Replacements in an antibody Fv against a phage head-tail connector protein

The target was a gp6-like head-tail connector protein from a phage sequence assigned to a Candidatus Falkowbacteria bacterium; the chain shown may be one domain of it. Connector proteins of this kind help join a phage's head to its tail. The starting binder was an antibody Fv, with residues numbered sequentially along each chain.

Target sequence: MGTYISQSDVENVFGEDNVLVWSDLDASDSVDATRIATGIATAEEDVENRFRDGDYAIPFSSALSTIKDWCAKLAGLWLYECRPKRDSDTDDEYYAKMREQVDVDIDAYTSGQRRLNLTRADSGSPRAPVVV

Starting design, heavy and light chains: VH: EVQLQESGPSLVKPSQTLSLTCSVTGDSIANNAQSWIRKFPGNKLEYMGYIAKGGVIFYHPSLKSRISITRDTSKNQHYLQLSSVTTEDTATYYCANNNYKYWGEGTLVTVSA VL: DIVLTQSPATLSVTPGDSVSLSCRASQSVYSRLHWYQQKSHESPRLLIKYARIRVSGIPSRFSGSGSGTDFTLSINSVETEDFGMYFCQQNVRFRYTFGGGTKLEIK

Here is the predicted structure of the unmutated complex.
Amino acid sequence: MGTYISQSDVENVFGEDNVLVWSDLDASDSVDATRIATGIATAEEDVENRFRDGDYAIPFSSALSTIKDWCAKLAGLWLYECRPKRDSDTDDEYYAKMREQVDVDIDAYTSGQRRLNLTRADSGSPRAPVVV
Amino acid sequence: EVQLQESGPSLVKPSQTLSLTCSVTGDSIANNAQSWIRKFPGNKLEYMGYIAKGGVIFYHPSLKSRISITRDTSKNQHYLQLSSVTTEDTATYYCANNNYKYWGEGTLVTVSA
Amino acid sequence: DIVLTQSPATLSVTPGDSVSLSCRASQSVYSRLHWYQQKSHESPRLLIKYARIRVSGIPSRFSGSGSGTDFTLSINSVETEDFGMYFCQQNVRFRYTFGGGTKLEIK
């Protein structure tokens, strides 16, 4: 269980079969709950670090659907990318584009083009985006 | 303020194991990922390995057979061991945490016969 | 591994000049490129994270730009405390790498 998301949030994005296959590096035919939890923790830390020292309190004051979506995508991408590289991986380009879109979307909020409705680092009300 | 301090021997003989400790104050190491980086003569930086918040460990492939990274959250310390060292392992060793925002002072380790 | 190539290796300038330091990746690192400063006898200091985000406490004369494979660190009106080494670093996947560095020195 992560701070913002759970295993089911990752599975809702990528499907249970993909999460099972990507987490199971030991061919046990079952999910590796420890690897999934690590992927979730890594993704949540990545998102938090993008916003740390900016306008919003960290940890985020609530798990907005936008934050959950970023974390779930980044966690599943982490699981996919931690697998040994295979010559037949035709999905690499698809998932590379997904990572790019997540990064672009987050950049819109860290640059101040968009705002999250969350508690600010200065404990104030939500305010106009900050230009960085 | 988070502070990191590396400690360990400054001189190690070839074929021995280099052992370093990173002591952390100002935050619990259980809250962040922890990493080791070294700087060779000539200003080349090399990422050595990383222990994630959840305890999963990742090593640079070139070091995988000789490196061990561990931690003790009750002492707020994490550790590097590098076995079978050669003169090519002479470097300044740094510990760092959480997106490399916080680094230790670094410790020079010389591998010499 | 993703190779980061920094250029120039050395950049000699007078205080007050504006400079640009380049980092090129061998494959896309998206926006996951970070810039560090290291002065003599000091540990590295993170300046810019995720290509463009200035870390708290870093002077506004530092800025970063780029995405994908080509990145730039800009310093407007170099000050005497800015001389030292500058490194880029990528954190795509768990195989993080650093560039070879650019030395910023006084002319």

The starting design sat on a largely helical surface rich in acidic residues, with some arginines among them. On the heavy chain, Val56 and Phe58 rested on target Thr38 and on target Trp78 and Cys82, while Lys101 formed a salt bridge with target Asp53. On the light chain, Tyr30 lay against target Ala96, Arg99 and Glu100, Tyr50 met target Asp46, Asn49 and Arg50, and Arg52 paired with target Asp107. All structures and binding effects described here were computed, and none has been tested in the laboratory.

With heavy valine 56 to proline and heavy asparagine 99 to proline, the round 1 binder was expected to bind less tightly. In the starting design, Val56 in CDR-H2 packed on target Thr38 and Asn99 in CDR-H3 on target Asn49. The variant's placement was too uncertain to read new contacts. Proline's rigid ring may have disturbed either loop. The starting design remained the running best.

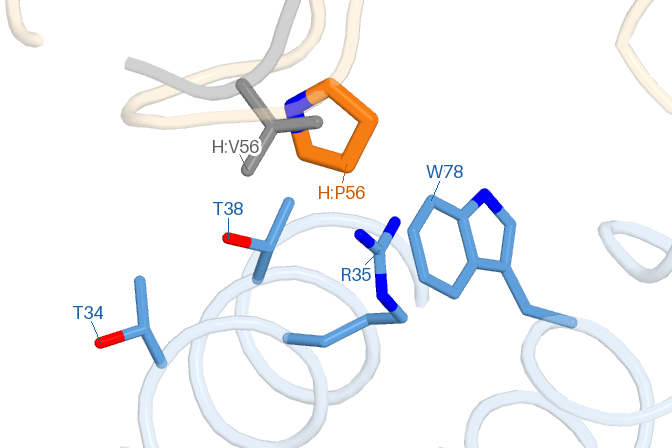
Close-up of heavy valine 56 to proline, old side chain gray, new one orange, and target Thr34, Arg35, Thr38 and Trp78 blue. Only one of the repeated predictions is pictured each time, with dashes for its possible hydrogen bonds; the text counts only contacts that most of the models share.

Heavy lysine 53 to arginine, light arginine 32 to asparagine and light phenylalanine 94 to proline in the binder, round 2: likely a far better binder than the running best. Heavy Lys53 (CDR-H2) had no steady contact, whereas Arg53 packed on target Glu45 and formed a salt bridge with target Glu48. Light Arg32 (CDR-L1) had paired with target Asp46 and Asp103 but sat near target Arg50 and Arg99; Asn32 hydrogen-bonded to Arg99 instead. Light Phe94 (CDR-L3) lost most of its contact with target Cys82 on becoming proline, while light Ser31 gained contacts with target Asp103. The new salt bridge and the relief of like charge may both have helped, but the round did not separate them. All three replacements were carried forward.

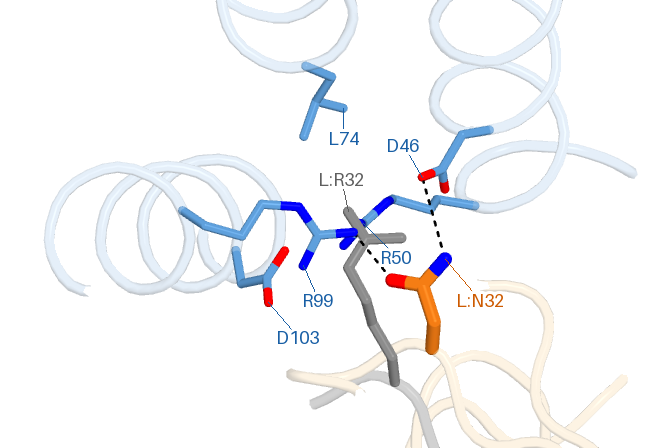
Close-up of light arginine 32 to asparagine, with target Asp46, Arg50, Leu74, Arg99 and Asp103.

If heavy tyrosine 50 to asparagine and heavy alanine 52 to arginine were made, as in round 3, binding to the target would probably be severely compromised. Neither CDR-H2 residue had a steady target contact beforehand, and the variant gave no dependable placement. The contacts therefore do not explain the loss. The running best was kept.

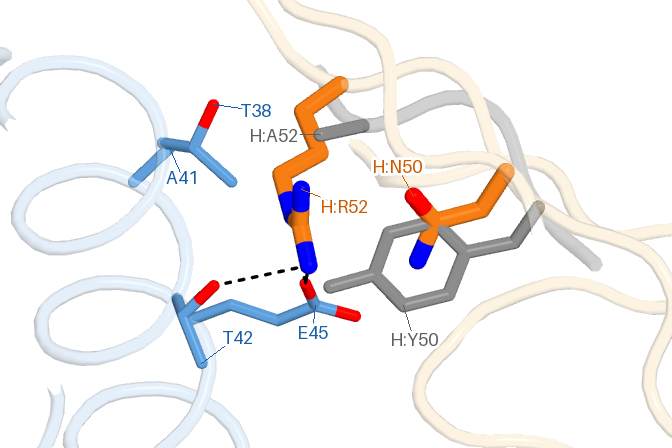
Close-up of heavy alanine 52 to arginine and heavy tyrosine 50 to asparagine, with target Thr38, Ala41, Thr42 and Glu45.

When it came to light tyrosine 30 to proline and light arginine 52 to lysine in round 4, predicted binding got much worse. Tyr30 (CDR-L1) had covered target Ala96, Arg99 and Glu100; Pro30 reached only Arg99. Lys52 (CDR-L2) kept the salt bridge with target Asp107. Light Asn32 lost its hydrogen bond to Arg99, and light Ile53 its packing on target Thr110. The missing aromatic surface at position 30 is the likelier cause, though the two replacements were not tested apart. Neither was adopted.

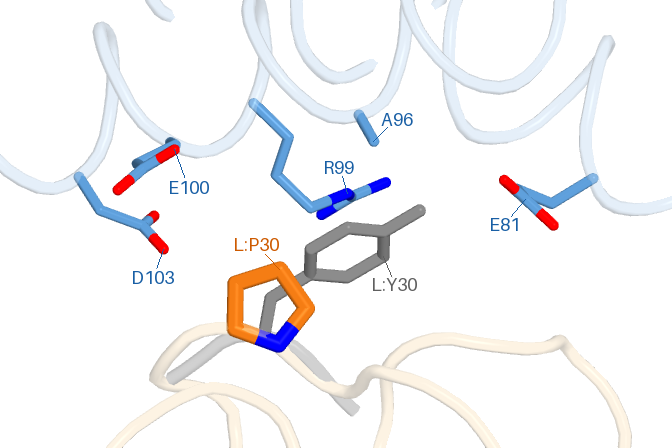
Close-up of light tyrosine 30 to proline, with target Glu81, Ala96, Arg99, Glu100 and Asp103.

Variant light tyrosine 30 to aspartate with light isoleucine 53 to proline, round 5; predicted affinity decreased sharply relative to the running best. Tyr30 had the same three target neighbors as before, and Ile53 (CDR-L2) packed on target Thr110. No reliable arrangement emerged for the variant. Aspartate lacks tyrosine's aromatic surface and would bring negative charge towards target Glu100, a plausible part of the loss. The running best stood.

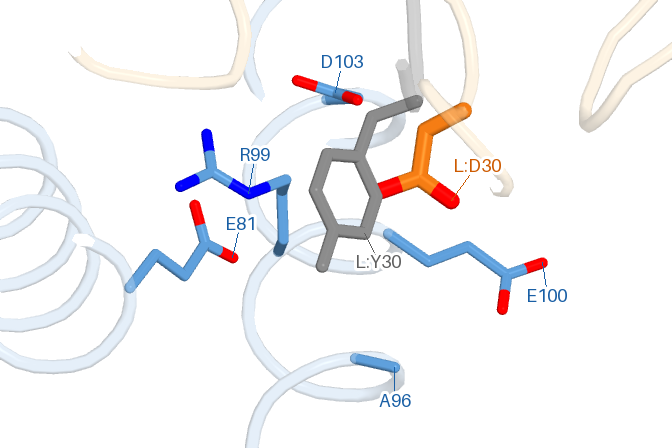
Close-up of light tyrosine 30 to aspartate, with target Glu81, Ala96, Arg99, Glu100 and Asp103.

With heavy alanine 33 to arginine and light serine 31 to tyrosine, the round 6 binder was expected to bind far less tightly. Heavy Ala33 (CDR-H1) had only grazed target Glu45; Arg33 formed salt bridges with target Glu45 and Asp46. Light Tyr31 still packed on target Asp103 but lost the hydrogen bonds Ser31 had made there. Light Tyr50 also lost its hydrogen bond to Asp46 and its packing on Asp46 and Asn49. The bulkier side chains may have gained contacts at the expense of these. Neither was carried forward.

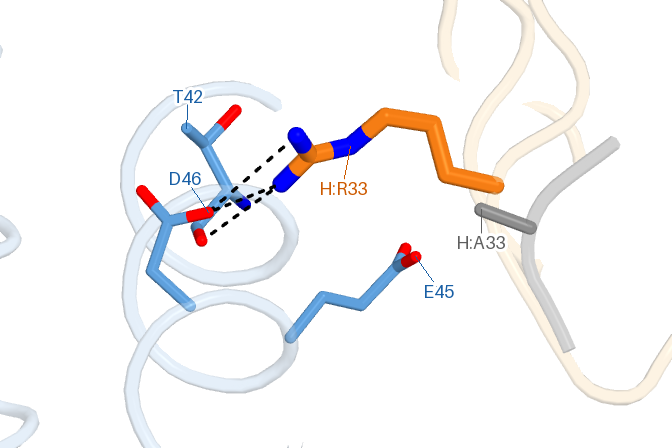
Close-up of heavy alanine 33 to arginine, with target Thr42, Glu45 and Asp46.

Heavy arginine 53 to glutamate and heavy phenylalanine 58 to aspartate in the binder, round 7: likely a much poorer binder than the running best. Arg53 packed on target Glu45 and held a salt bridge with target Glu48, while Phe58 (CDR-H2) no longer had a steady contact. The variant could not be placed with confidence. Glutamate at position 53 would set negative charge against negative charge, which may account for some of the loss. The running best was unchanged.

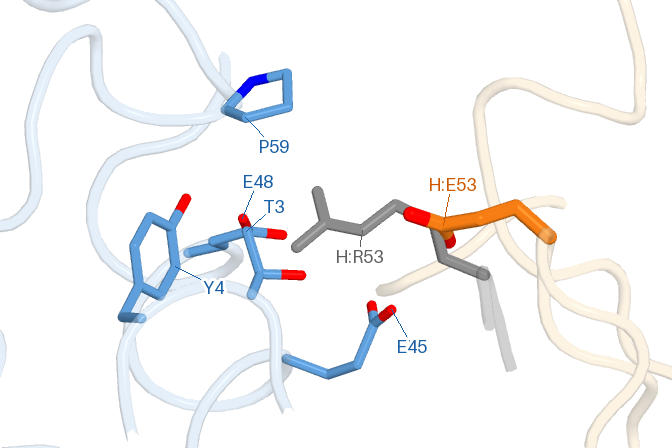
Close-up of heavy arginine 53 to glutamate, laid onto the earlier design's pose, with target Thr3, Tyr4, Glu45, Glu48 and Pro59.

If heavy asparagine 98 to histidine, light arginine 93 to isoleucine and light tyrosine 96 to asparagine were made, as in round 8, binding would probably be compromised. Heavy Asn98 (CDR-H3) lightly touched target Asn49, and His98 did little more, grazing Glu45 as well. In CDR-L3, Arg93 had brushed target Glu81, on which Ile93 packed; position 96 had no steady contact either way. Replacing a positive side chain with a greasy one beside an acid may have hurt, but the contacts give no clear explanation. None was adopted.

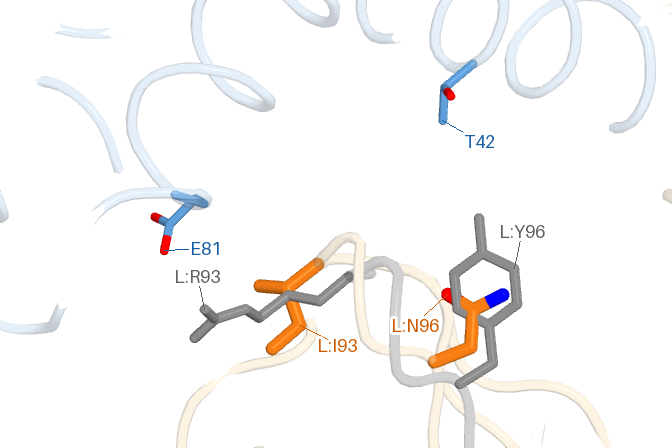
Close-up of light arginine 93 to isoleucine and light tyrosine 96 to asparagine, with target Thr42 and Glu81.

When it came to light serine 31 to lysine and light arginine 93 to lysine in round 9, predicted binding got better. Ser31 had hydrogen-bonded to and packed on target Asp103; Lys31 packed on Asp103 and Asp107 and formed a salt bridge with Asp107. Position 93 still only brushed target Glu81. The added positive charge at position 31 is the likelier source of the gain, though it was not isolated. Both replacements joined the running best.

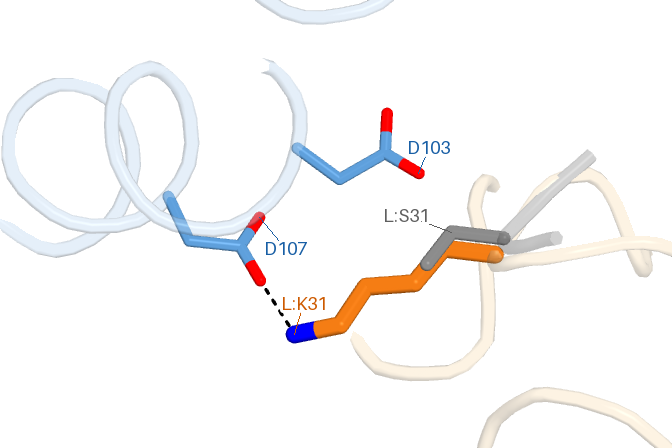
Close-up of light serine 31 to lysine, with target Asp103 and Asp107.

Variant heavy alanine 33 to lysine with heavy arginine 53 to lysine, round 10; predicted affinity decreased sharply relative to the running best. Ala33 had made a backbone hydrogen bond to target Glu45, which Lys33 only grazed. Arg53 had packed on Glu45 and paired with target Glu48, despite lying near target Arg52; Lys53 packed on target Ala41 instead. Loss of the salt bridge probably contributed. The running best was retained.

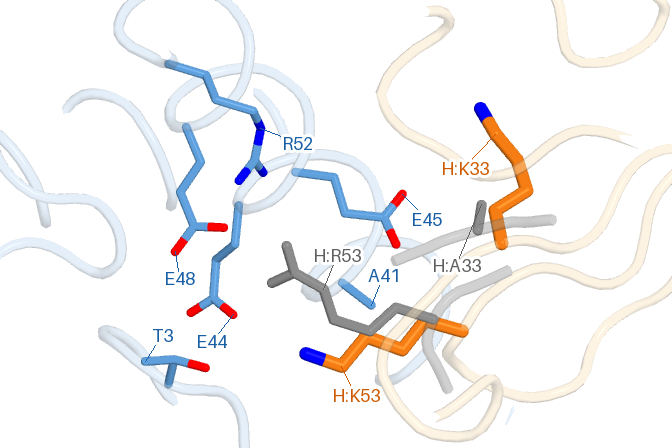
Close-up of heavy arginine 53 to lysine and heavy alanine 33 to lysine, with target Thr3, Ala41, Glu44, Glu45, Glu48 and Arg52.

With heavy arginine 53 to glycine and light asparagine 32 to alanine, the round 11 binder was expected to bind far less tightly. Arg53 supplied the salt bridge with target Glu48, and light Asn32 a hydrogen bond to target Arg99. The variant's pose was unreliable, but neither glycine nor alanine has a polar side chain to restore those contacts. Neither replacement was kept.

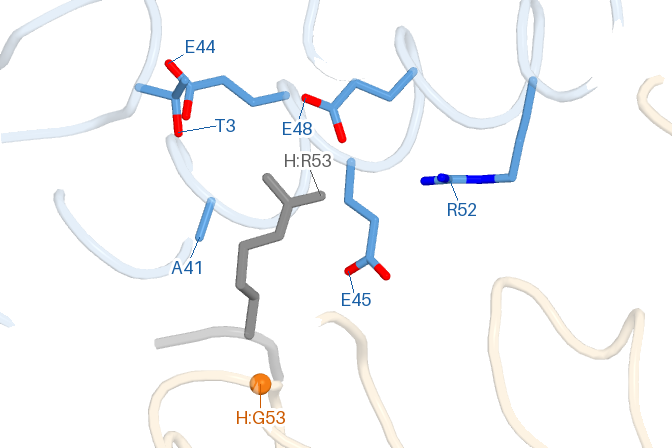
Close-up of heavy arginine 53 to glycine, laid onto the earlier design's pose, with target Thr3, Ala41, Glu44, Glu45, Glu48 and Arg52.

Heavy asparagine 98 to glycine, heavy asparagine 99 to arginine and light tyrosine 50 to arginine in the binder, round 12: likely a much poorer binder than the running best. Heavy Asn98 hydrogen-bonded to target Glu45, and Asn99 lightly touched target Asn49 and Arg52. Light Tyr50 (CDR-L2) hydrogen-bonded to target Asp46 and packed on Asp46, Asn49 and Arg50. The new contacts could not be read with confidence. Both incoming arginines would have lain near target arginines, so repulsion is a plausible factor. The running best stayed in place.

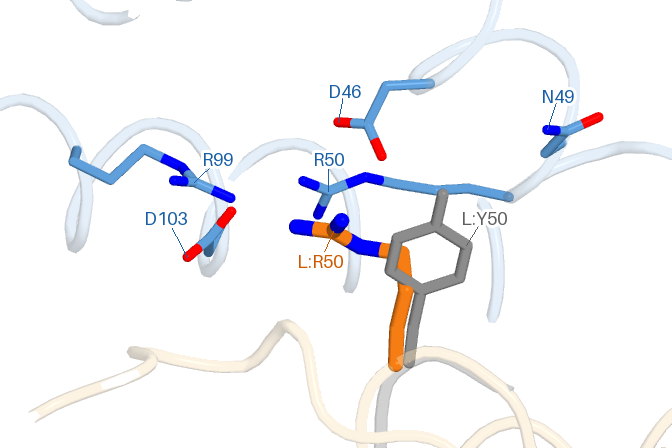
Close-up of light tyrosine 50 to arginine, laid onto the earlier design's pose, with target Asp46, Asn49, Arg50, Arg99 and Asp103.

If heavy alanine 33 to glycine and heavy alanine 52 to leucine were made, as in round 13, binding would probably be improved. Gly33 only grazed target Glu45, losing the backbone hydrogen bond of Ala33. Ala52 had barely met target Thr38, whereas Leu52 packed on target Ala41. Heavy Arg53 gained a hydrogen bond to target Thr3 and moved out of the close approach to Arg52. Leucine's added greasy surface may have helped, but the pair was not separated. Both were carried forward.

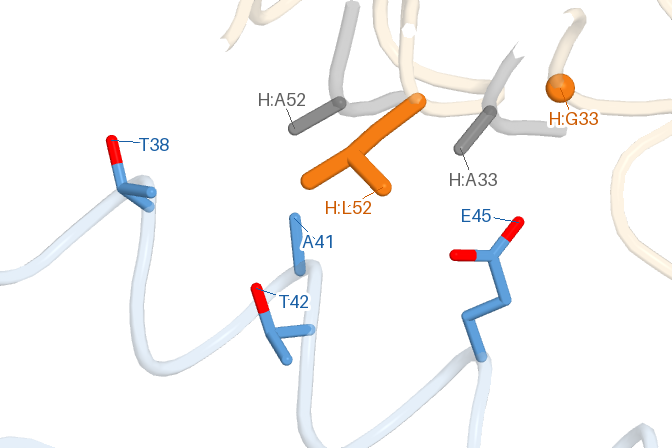
Close-up of heavy alanine 52 to leucine and heavy alanine 33 to glycine, with target Thr38, Ala41, Thr42 and Glu45.

When it came to heavy tyrosine 50 to threonine, heavy lysine 101 to glutamate and light serine 56 to glutamate in round 14, predicted binding got much worse. Heavy Tyr50 gave up a slight contact with target Thr42. Lys101 (CDR-H3) had formed a salt bridge with target Asp53; Glu101 placed like charge there instead. Light position 56 lightly touched Asp53 before and after. Repulsion around Asp53 is the likeliest reason, though the round did not isolate it. None was adopted.

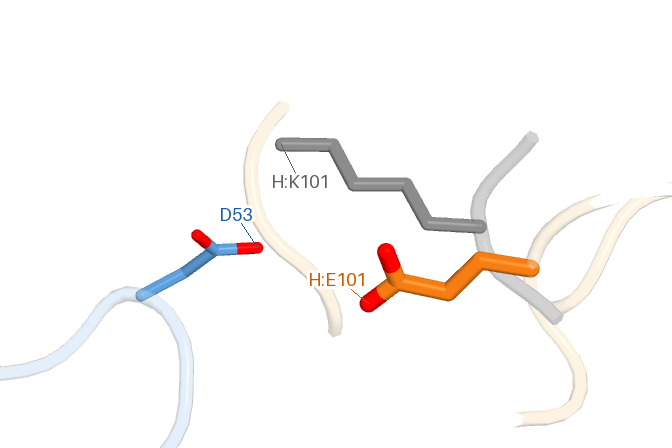
Close-up of heavy lysine 101 to glutamate, with target Asp53.

Variant light arginine 52 to threonine with light lysine 93 to arginine, round 15; predicted affinity roughly matched that of the running best. Arg52 had paired with target Asp107 and hydrogen-bonded to target Thr110; Thr52 had no steady contact. Arg93 kept the packing on target Cys82 and added a salt bridge with target Glu81. One salt bridge may have offset the other. With no predicted gain, neither was carried forward.

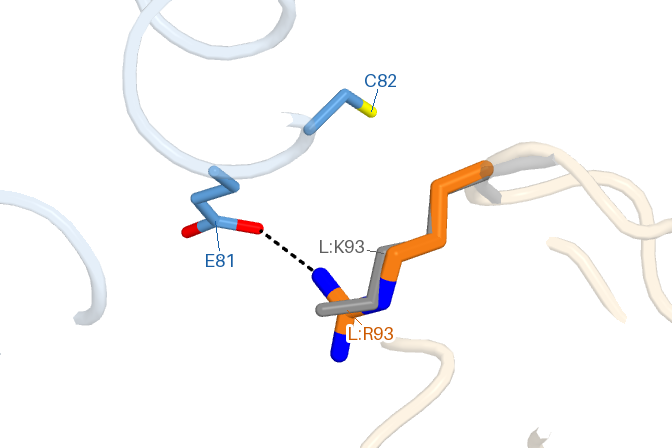
Close-up of light lysine 93 to arginine, with target Glu81 and Cys82.

The overall best was therefore the round 13 design, predicted to be far better than the starting one. It carried heavy glycine 33, leucine 52 and arginine 53, and light lysine 31, asparagine 32, lysine 93 and proline 94.

Final design, heavy and light chains: VH: EVQLQESGPSLVKPSQTLSLTCSVTGDSIANNGQSWIRKFPGNKLEYMGYILRGGVIFYHPSLKSRISITRDTSKNQHYLQLSSVTTEDTATYYCANNNYKYWGEGTLVTVSA VL: DIVLTQSPATLSVTPGDSVSLSCRASQSVYKNLHWYQQKSHESPRLLIKYARIRVSGIPSRFSGSGSGTDFTLSINSVETEDFGMYFCQQNVKPRYTFGGGTKLEIK

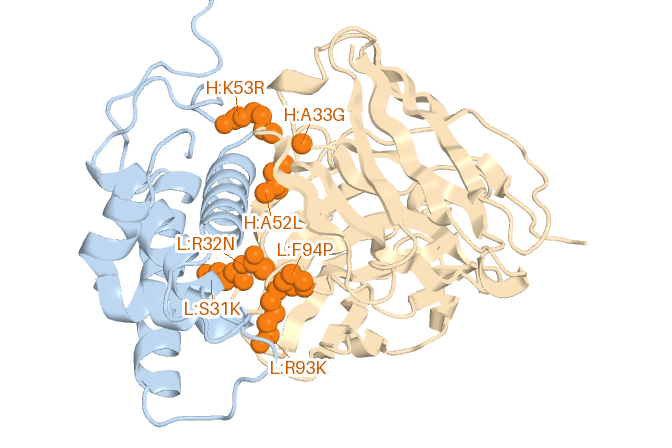
The whole final complex, target pale blue and binder pale orange, with side chains that differ from the start as orange spheres.

For this target, the predictions favored positive side chains placed opposite its acids. Heavy position 53 gave the most consistent signal: arginine, facing target Glu48, arrived in a successful round, and lysine, glutamate and glycine each replaced it in rounds that fared far worse. Heavy Lys101 opposite Asp53 and light Lys31 beside Asp103 and Asp107 fitted the same pattern. Light position 52 seemed more tolerant, since its arginine could be lost without a predicted penalty when position 93 became arginine.

Aromatic tyrosines were favored at light positions 30 and 50, a small residue at heavy position 33, a greasy leucine at heavy position 52, and a polar asparagine at light position 32, near target Arg99. The predictions advised against acids facing the target's acids and extra arginines near target Arg50 and Arg52. Proline featured in losing rounds at heavy positions 56 and 99 and light positions 30 and 53, yet was accepted at light position 94. Because every round combined replacements, these preferences remain provisional position by position.